Researcher: The target is the anti-anti-sigma factor from Lentisphaerota, or possibly one domain of it.

Target sequence: MLLNISITSTGNEIRVKVAEQINFSNAAAFDQELLSVYGDTSKNIILDFTELDYISSAGLRSLIMCSKELAVNNKKLRCVLKKSSKIKNIFYLAGLYSVLNIEEI

Starting nanobody: QVQLQESGGGLVQAGGSLRLSCAASGSISSSYIMTWYRQAPGKQREWVATMTLSGNKIYASSVEGRFTLSRDNAKNTVYLQMNSLKPEDTAVYYCNLRLGNDGYWGQGTQVTVSS

Backbone model:
């Protein structure tokens, strides 16, 4: 299943929107997309997971690794979820609320 | 083994246009990340634009609206169309291709924008 991802750049932001699922078949692609965005760009990054229904353990590892890299420079990765999001409990159990800047809308 | 060749640089007056090409040779998948960087004399290399793995296009603030990426998959070539060029765009432009964990660099192409 191909990764449903949309990446846009405007102003000082790069918005990474992922829909449907980050699963075992596309988690490697998600990791590569994150690496290309947070490593070399001069812009702030927002993860838009408002339409994301599932994330695998590999996807969670990619988020954790990205947040650790940013934390070296005292930055947190911004992430947007819906208040009704199906992945909130997974994020909480994985410790992501303590390492990401999560905004619920 | 992948080799990259940039082309299309040159001397142009301010307000003019150039199209840069980054051609990849060798056996590569259609799934790669291609990034343009530039470096002016005495300055650090700066990010210009990225064609992401899924084909999304992102740009540095300084070039947004003026530069446009495109790709020709049959030729394994990514283009950077540079419009409304300014003297501040003067630099050597480099392309970088990433295939998984492997990164490849071209030799660079000079762009000079006169006032």
């Amino acid at each position: 299943m191909l990764l449903n991802i949309s990446i846009t750049s405007t102003g000082n932001e790069i918005r990474v929107k992922v829909a449907e699922q980050i699963n075992f078949s596309n988690a490697a692609a998600f990791d590569q997309e994150l690496l290309s965005v947070y490593g070399d760009t001069s812009k702030n990054i927002i993860l838009d997971f408002t339409e994301l229904d599932y994330i695998s353990s590999a996807g969670l590892r990619s988020l954790i690794m990205c947040s650790k890299e940013l934390a070296v420079n005292n930055k947190k990765l911004r992430c947007v979820l819906k208040k009704s999001s199906k992945i909130k409990n997974i994020f909480y159990l994985a410790g992501l609320y303590s390492v990401l800047n999560i905004e619920e809308i | 083994q992948v080799q990259l060749q940039e082309s299309g640089g040159g001397l142009v007056q301010a307000g003019g246009s150039l199209r840069l090409s980054c051609a990849a040779s060798g056996s590569i998948s259609s799934s790669y990340i291609m990034t343009w960087y530039r470096q002016a004399p005495g300055k650090q290399r700066e990010w210009v634009a990225t064609m992401t793995l899924s084909g999304n296009k992102i740009y540095a603030s300084s070039v947004e609206g003026r530069f446009t990426l495109s790709r020709d998959n049959a030729k394994n070539t990514v283009y950077l169309q540079m419009n409304s060029l300014k003297p501040e765009d003067t630099a050597v432009y480099y392309c970088n291709l990433r295939l998984g964990n492997d990164g490849y660099w071209g030799q660079g192409t000079q762009v000079t924008v006169s006032s």

Every structure and outcome here is a structure model's prediction, and none has been checked by experiment. What is the expected binding outcome of Thr52Ser, in the second CDR loop?

Modeller: Probably much diminished binding, so the starting design remains the parent. Thr52 packs against the target's Ile7. Ser52 loses that contact and hydrogen-bonds to the target's Glu33 instead, while the binder's Asn56 loses its hydrogen bond to the backbone of Ile7. A likely reason is that serine lacks threonine's methyl group, leaving less nonpolar surface for Ile7.

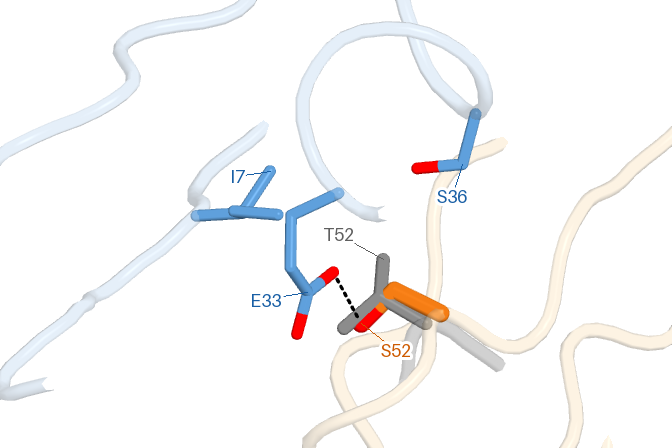
Thr52Ser in close-up, with the old side chain gray, the new one orange, and the target's Ile7, Glu33 and Ser36 blue. Only one of the repeated predictions is pictured each time, with dashes for its possible hydrogen bonds; only those that persist from model to model count as bonds in the text.

Researcher: For my report I need a short answer: what is the expected effect of Leu53Val, one position along the same loop?

Modeller: Expected to diminish binding; the parent stays. Leu53 packs on the target's Ala29 and Glu33, and its backbone hydrogen-bonds to Glu33. Val53 only grazes Gln32 and Glu33. Nearby, Thr52 gains a contact with Ser36, but Ile58 lets go of Ile7 and Thr8. Valine is smaller than leucine, which may be why it reaches less of the helix.

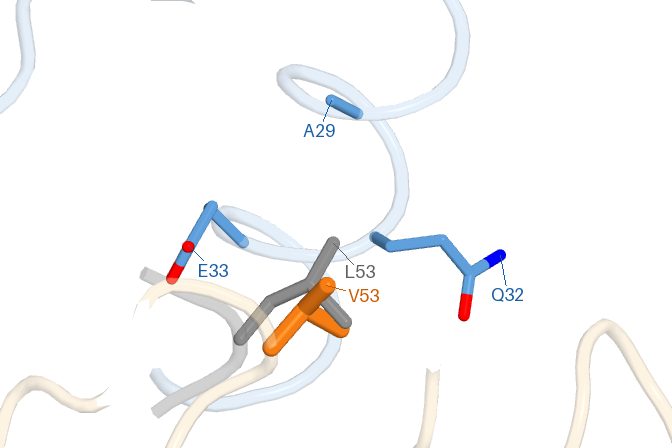
Leu53Val in close-up, with the target's Ala29, Gln32 and Glu33.

Researcher: How does Leu53Lys look for binding?

Modeller: Poor: binding is predicted to deteriorate badly, and the parent is kept. The contacts of Leu53 with Ala29 and Glu33 have no dependable replacement, because the model cannot settle on a position for this variant. A positive charge near Glu33 might have been expected to help, so the contacts leave the size of the loss unexplained.

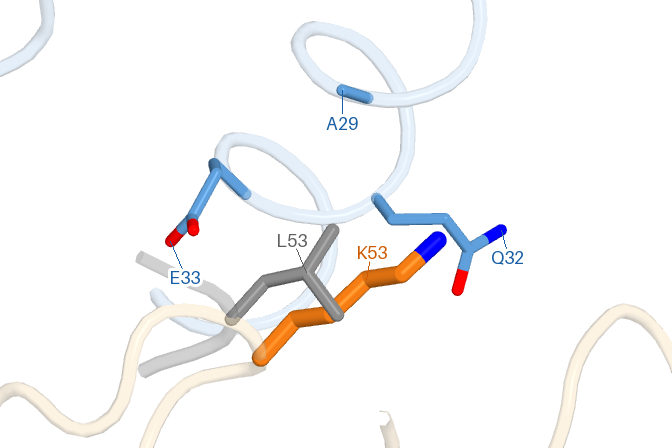
Leu53Lys in close-up, with the target's Ala29, Gln32 and Glu33.

Researcher: And the expected binding outcome of Leu53Ser?

Modeller: Probably diminished binding, with no change of parent. Ser53 hydrogen-bonds to Glu33, but leucine's packing on Ala29 and Glu33 is gone, as is its backbone hydrogen bond. Thr52 gains Ser36, while Asn56 loses its bond to Ile7's backbone and Ile58 loses Thr8. The small, polar serine probably offers too little nonpolar surface to make up for leucine.

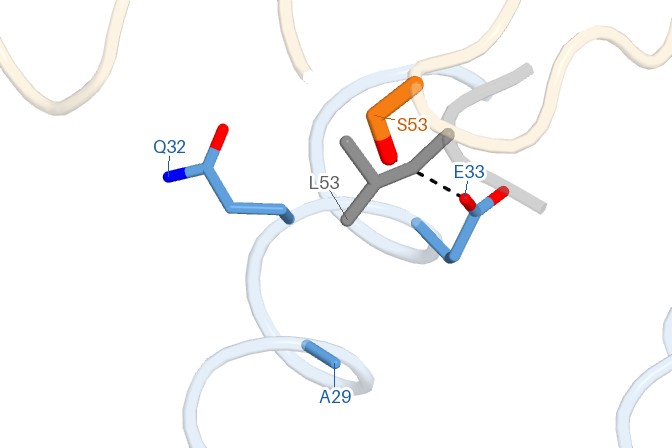
Leu53Ser in close-up, with the target's Ala29, Gln32 and Glu33.

Researcher: For the report again, what is the expected effect of Tyr59Leu, at the end of that loop?

Modeller: Expected to diminish binding, so the parent stands. The backbone of Tyr59 hydrogen-bonds to the target's Ser9 and Lys43; with Leu59, only the Lys43 bond remains. Ile58 next door also loses Thr8. Since the recorded bonds come from the backbone, they don't show what the tyrosine side chain itself contributes.

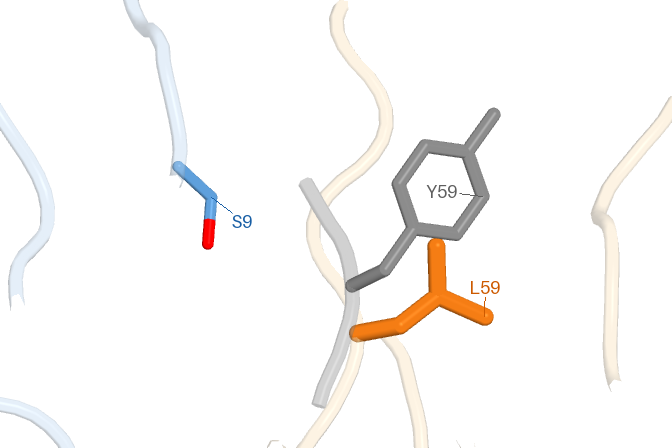
Tyr59Leu in close-up, with the target's Ser9.

Researcher: How does Leu53Pro look?

Modeller: Promising: binding is predicted to improve, and this mutation is carried into the new parent. Pro53 packs on Gln32 and Glu33, giving up Ala29 and the backbone bond to Glu33. Around it, Ser31's backbone hydrogen-bonds to Gln32, Ile33 reaches Leu35 and Thr52 reaches Ser36. There are costs: Asn56 loses its bond to Ile7's backbone, and Ile58 loses Ile7 and Thr8. Proline is compact, nonpolar and rigid, which may help the loop hold a shape that suits the helix.

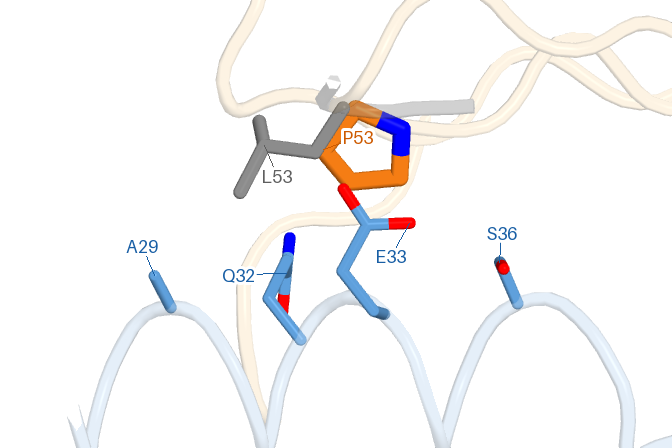
Leu53Pro in close-up, with the target's Ala29, Gln32, Glu33 and Ser36.

Researcher: With Pro53 in the parent, what is the expected binding outcome of Asn56Ala?

Modeller: Probably improved binding, so the parent now carries both Pro53 and Ala56. Asn56 had already lost its hydrogen bond and was merely packing on Ile7. Ala56 keeps that packing, and Ile58 trades Ser9 for Ile14. A small nonpolar side chain plausibly suits Ile7 better than a polar one with no hydrogen bond to the target.

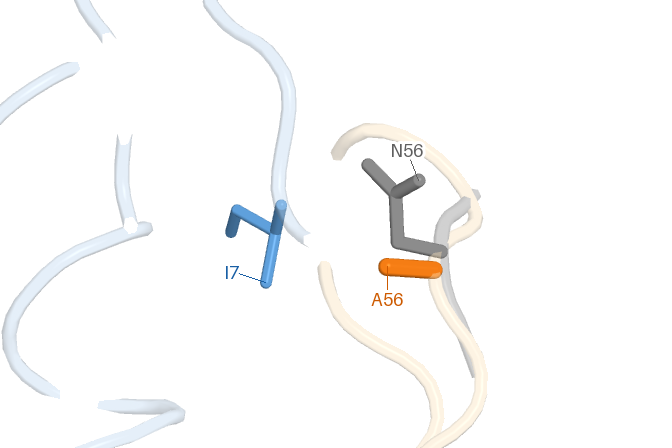
Asn56Ala in close-up, with the target's Ile7.

Researcher: For the report, what is the expected effect of Thr52Asp on this parent?

Modeller: Expected to diminish binding severely; the parent is unchanged. Thr52 now packs on Ile7 and Ser36 and hydrogen-bonds to Glu33. For Asp52 the model gives no trustworthy placement, so any new contacts are unknown. Repulsion between aspartate and Glu33, both negative, is a likely cause.

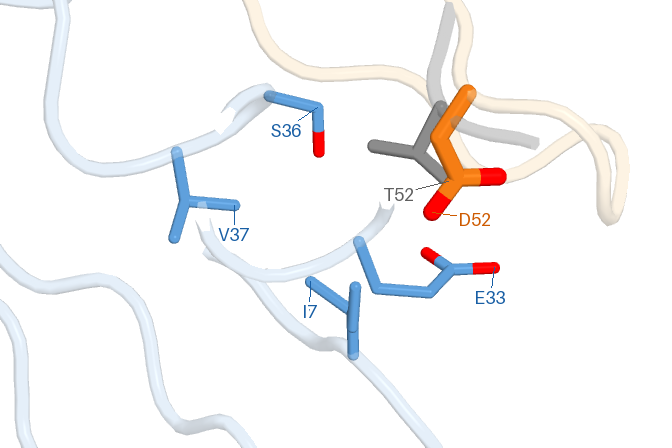
Thr52Asp in close-up, laid onto the parent's pose, with the target's Ile7, Glu33, Ser36 and Val37.

Researcher: How does Pro53Leu look, which puts the starting residue back beside Ala56?

Modeller: Poor; binding is predicted to deteriorate sharply, and Pro53 stays in the parent. Leu53 recovers Ala29 and the backbone bond to Glu33, and Ile58 regains Ser9. In exchange, the Ser31 bond to Gln32, the Ile33 contact with Leu35 and the Thr52 contact with Ser36 all vanish. Leucine is more flexible than proline, so the loop may hold those neighbors in place less well.

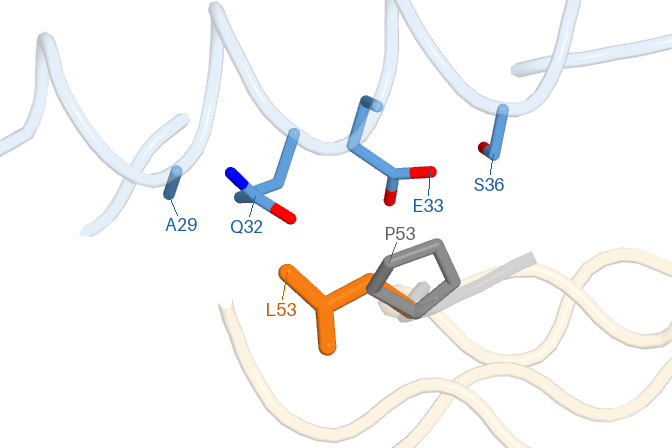
Pro53Leu in close-up, with the target's Ala29, Gln32, Glu33 and Ser36.

Researcher: What is the expected binding outcome of Thr52His?

Modeller: Probably much diminished binding, and the parent holds. Thr52's contacts with Ile7, Ser36 and Glu33 are put at risk, and the model is too unsure of the variant's pose to say what replaces them. Histidine is much larger than threonine and may simply not fit.

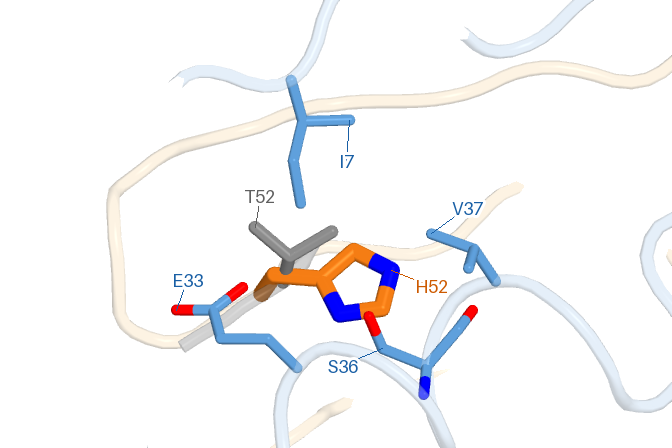
Thr52His in close-up, laid onto the parent's pose, with the target's Ile7, Glu33, Ser36 and Val37.

Researcher: For the report, what is the expected effect of Ser31Gly, in the first CDR loop?

Modeller: Expected to have little or no effect, so the parent keeps Ser31. The residue's backbone hydrogen-bonds to Gln32 both before and after the change. Glycine removes only the side chain, which has no recorded contact with the target, and that probably explains the similar result.

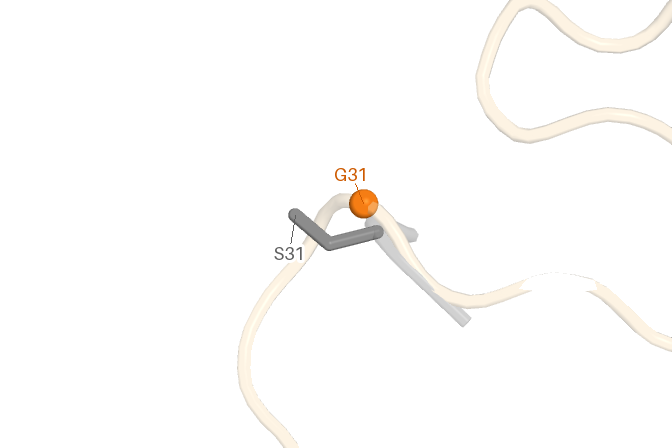
Ser31Gly in close-up, with no target residue near enough to be drawn.

Researcher: How does Thr50Gln look, at the start of the second loop?

Modeller: Poor: binding is predicted to deteriorate, and the parent stays. Thr50 has only a marginal contact with Ser36. Gln50 packs on Ser36 properly, and Ile58 adds Ser9, with no contact listed as lost. The contacts therefore don't explain the drop.

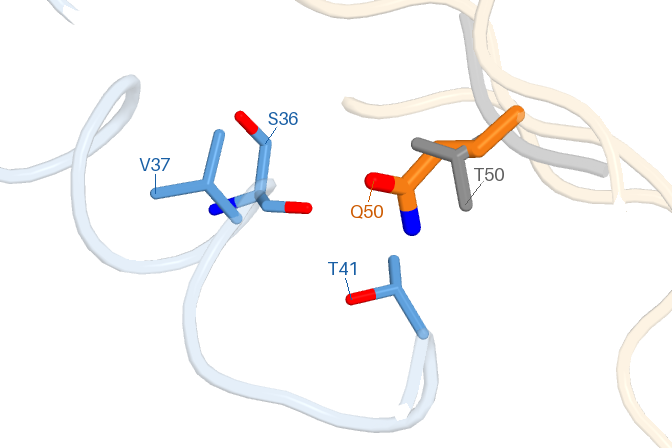
Thr50Gln in close-up, with the target's Ser36, Val37 and Thr41.

Researcher: And the expected binding outcome of Pro53Asp?

Modeller: Probably much diminished binding; Pro53 is retained. Proline's packing on Gln32 and Glu33 gives way to a backbone hydrogen bond to Glu33. The backbone bonds from Ser31 and Arg98 to Gln32 disappear, as does Ile33's contact with Leu35. Asp53 also sits close to Glu33, and repulsion between the two negative charges probably contributes.

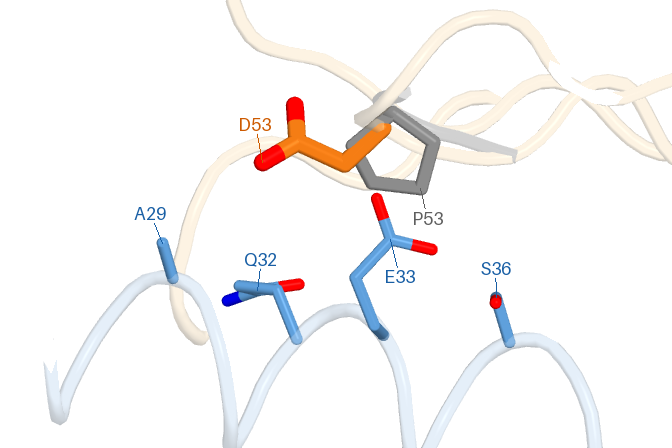
Pro53Asp in close-up, with the target's Ala29, Gln32, Glu33 and Ser36.

Researcher: For the report, what is the expected effect of Ile58Tyr, further along the loop?

Modeller: Expected to diminish binding, leaving the parent as it is. Ile58 packs on Ile14. Tyr58 keeps that and adds Val37, Thr41 and Lys43, plus a hydrogen bond to Ser36's backbone. More contacts with a worse prediction is a puzzle they cannot resolve; tyrosine's greater bulk and polarity may carry a cost that they don't show.

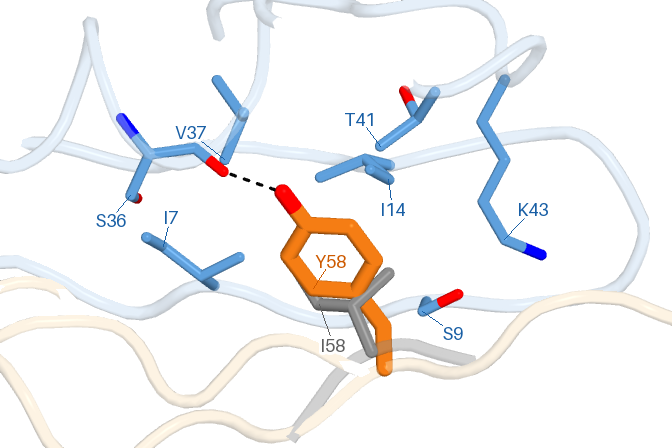
Ile58Tyr in close-up, with the target's Ile7, Ser9, Ile14, Ser36, Val37, Thr41 and Lys43.

Researcher: How does Ile58His look at the same position?

Modeller: Poor, with a large predicted loss of binding, so Ile58 remains in the parent. His58 still packs on Ile14 and adds Val37, so again no lost contact accounts for the result. Histidine is more polar than isoleucine, which may suit these nonpolar neighbors less well.

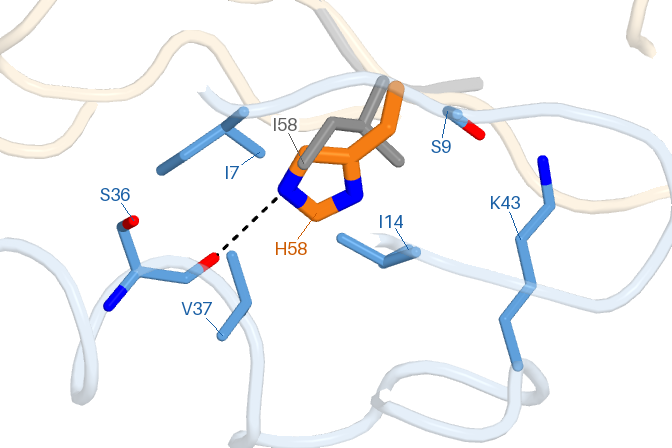
Ile58His in close-up, with the target's Ile7, Ser9, Ile14, Ser36, Val37 and Lys43.

Researcher: What is the expected binding outcome of Ser54Asp, next to Pro53?

Modeller: Probably much diminished binding; the parent is kept. Ser54 hydrogen-bonds to Glu33 through both its backbone and its side chain. The model finds no reliable pose with Asp54. Placing a negative charge where serine meets the negative Glu33 is the likely problem.

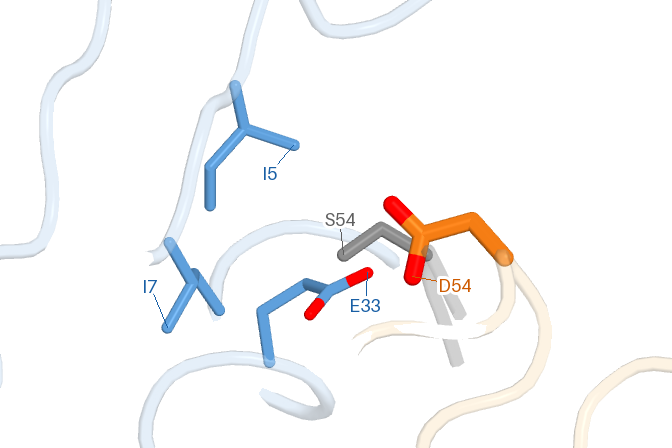
Ser54Asp in close-up, laid onto the parent's pose, with the target's Ile5, Ile7 and Glu33.

Researcher: Which design leads at the end, and how does it compare with the start?

Modeller: The parent carrying Leu53Pro + Asn56Ala, which is predicted to bind far better than the starting nanobody.

Final sequence: QVQLQESGGGLVQAGGSLRLSCAASGSISSSYIMTWYRQAPGKQREWVATMTPSGAKIYASSVEGRFTLSRDNAKNTVYLQMNSLKPEDTAVYYCNLRLGNDGYWGQGTQVTVSS

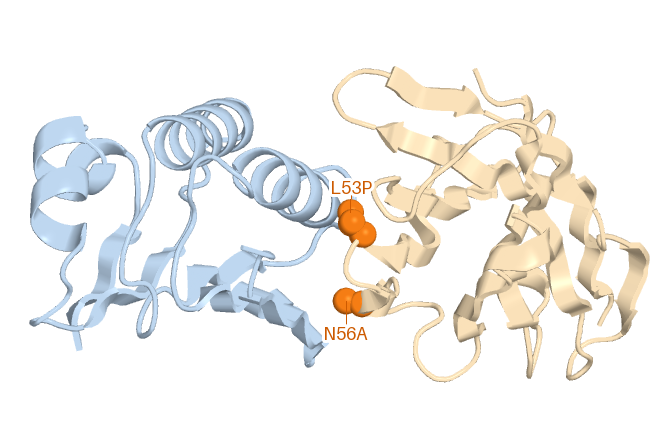
The whole final complex, with the target pale blue, the binder pale orange, and the side chains that differ from the start shown as orange spheres.

Researcher: So what does this target want from a binder?

Modeller: The predictions favor a second CDR loop that fits closely against the helix around Gln32, Glu33 and Ser36 and the strand residues Ile7 and Ile14. Position 53 favors proline: valine and serine do worse than the original leucine, lysine and aspartate do much worse than the parents they are tried in, and restoring leucine beside Ala56 costs a lot. Position 52 favors threonine, small enough to fit yet able both to touch Ile7 and to hydrogen-bond to Glu33; serine, aspartate and histidine all fall well short.

Near Glu33, avoid negative charge, as aspartate does badly at 52, 53 and 54. A positive charge is no automatic remedy, given lysine's result at 53. Serine is the better choice at 54. Opposite Ile7, position 56 favors small, nonpolar alanine over asparagine, at least with Pro53 present. Position 58 favors isoleucine over tyrosine or histidine, even though both make additional contacts. Threonine at 50 and tyrosine at 59 also look worth keeping, for reasons the contacts leave unclear, while 31 tolerates glycine because its backbone does the bonding.

At the other edge, Tyr37 hydrogen-bonds to Asp40, Trp47 packs on Asp40, Thr41 and Lys43, and Glu64 forms a salt bridge with Lys43. No mutation tests these three, so keeping them is a sensible default rather than a demonstrated need. The broader lesson is that fit and charge matter more in these predictions than the number of contacts.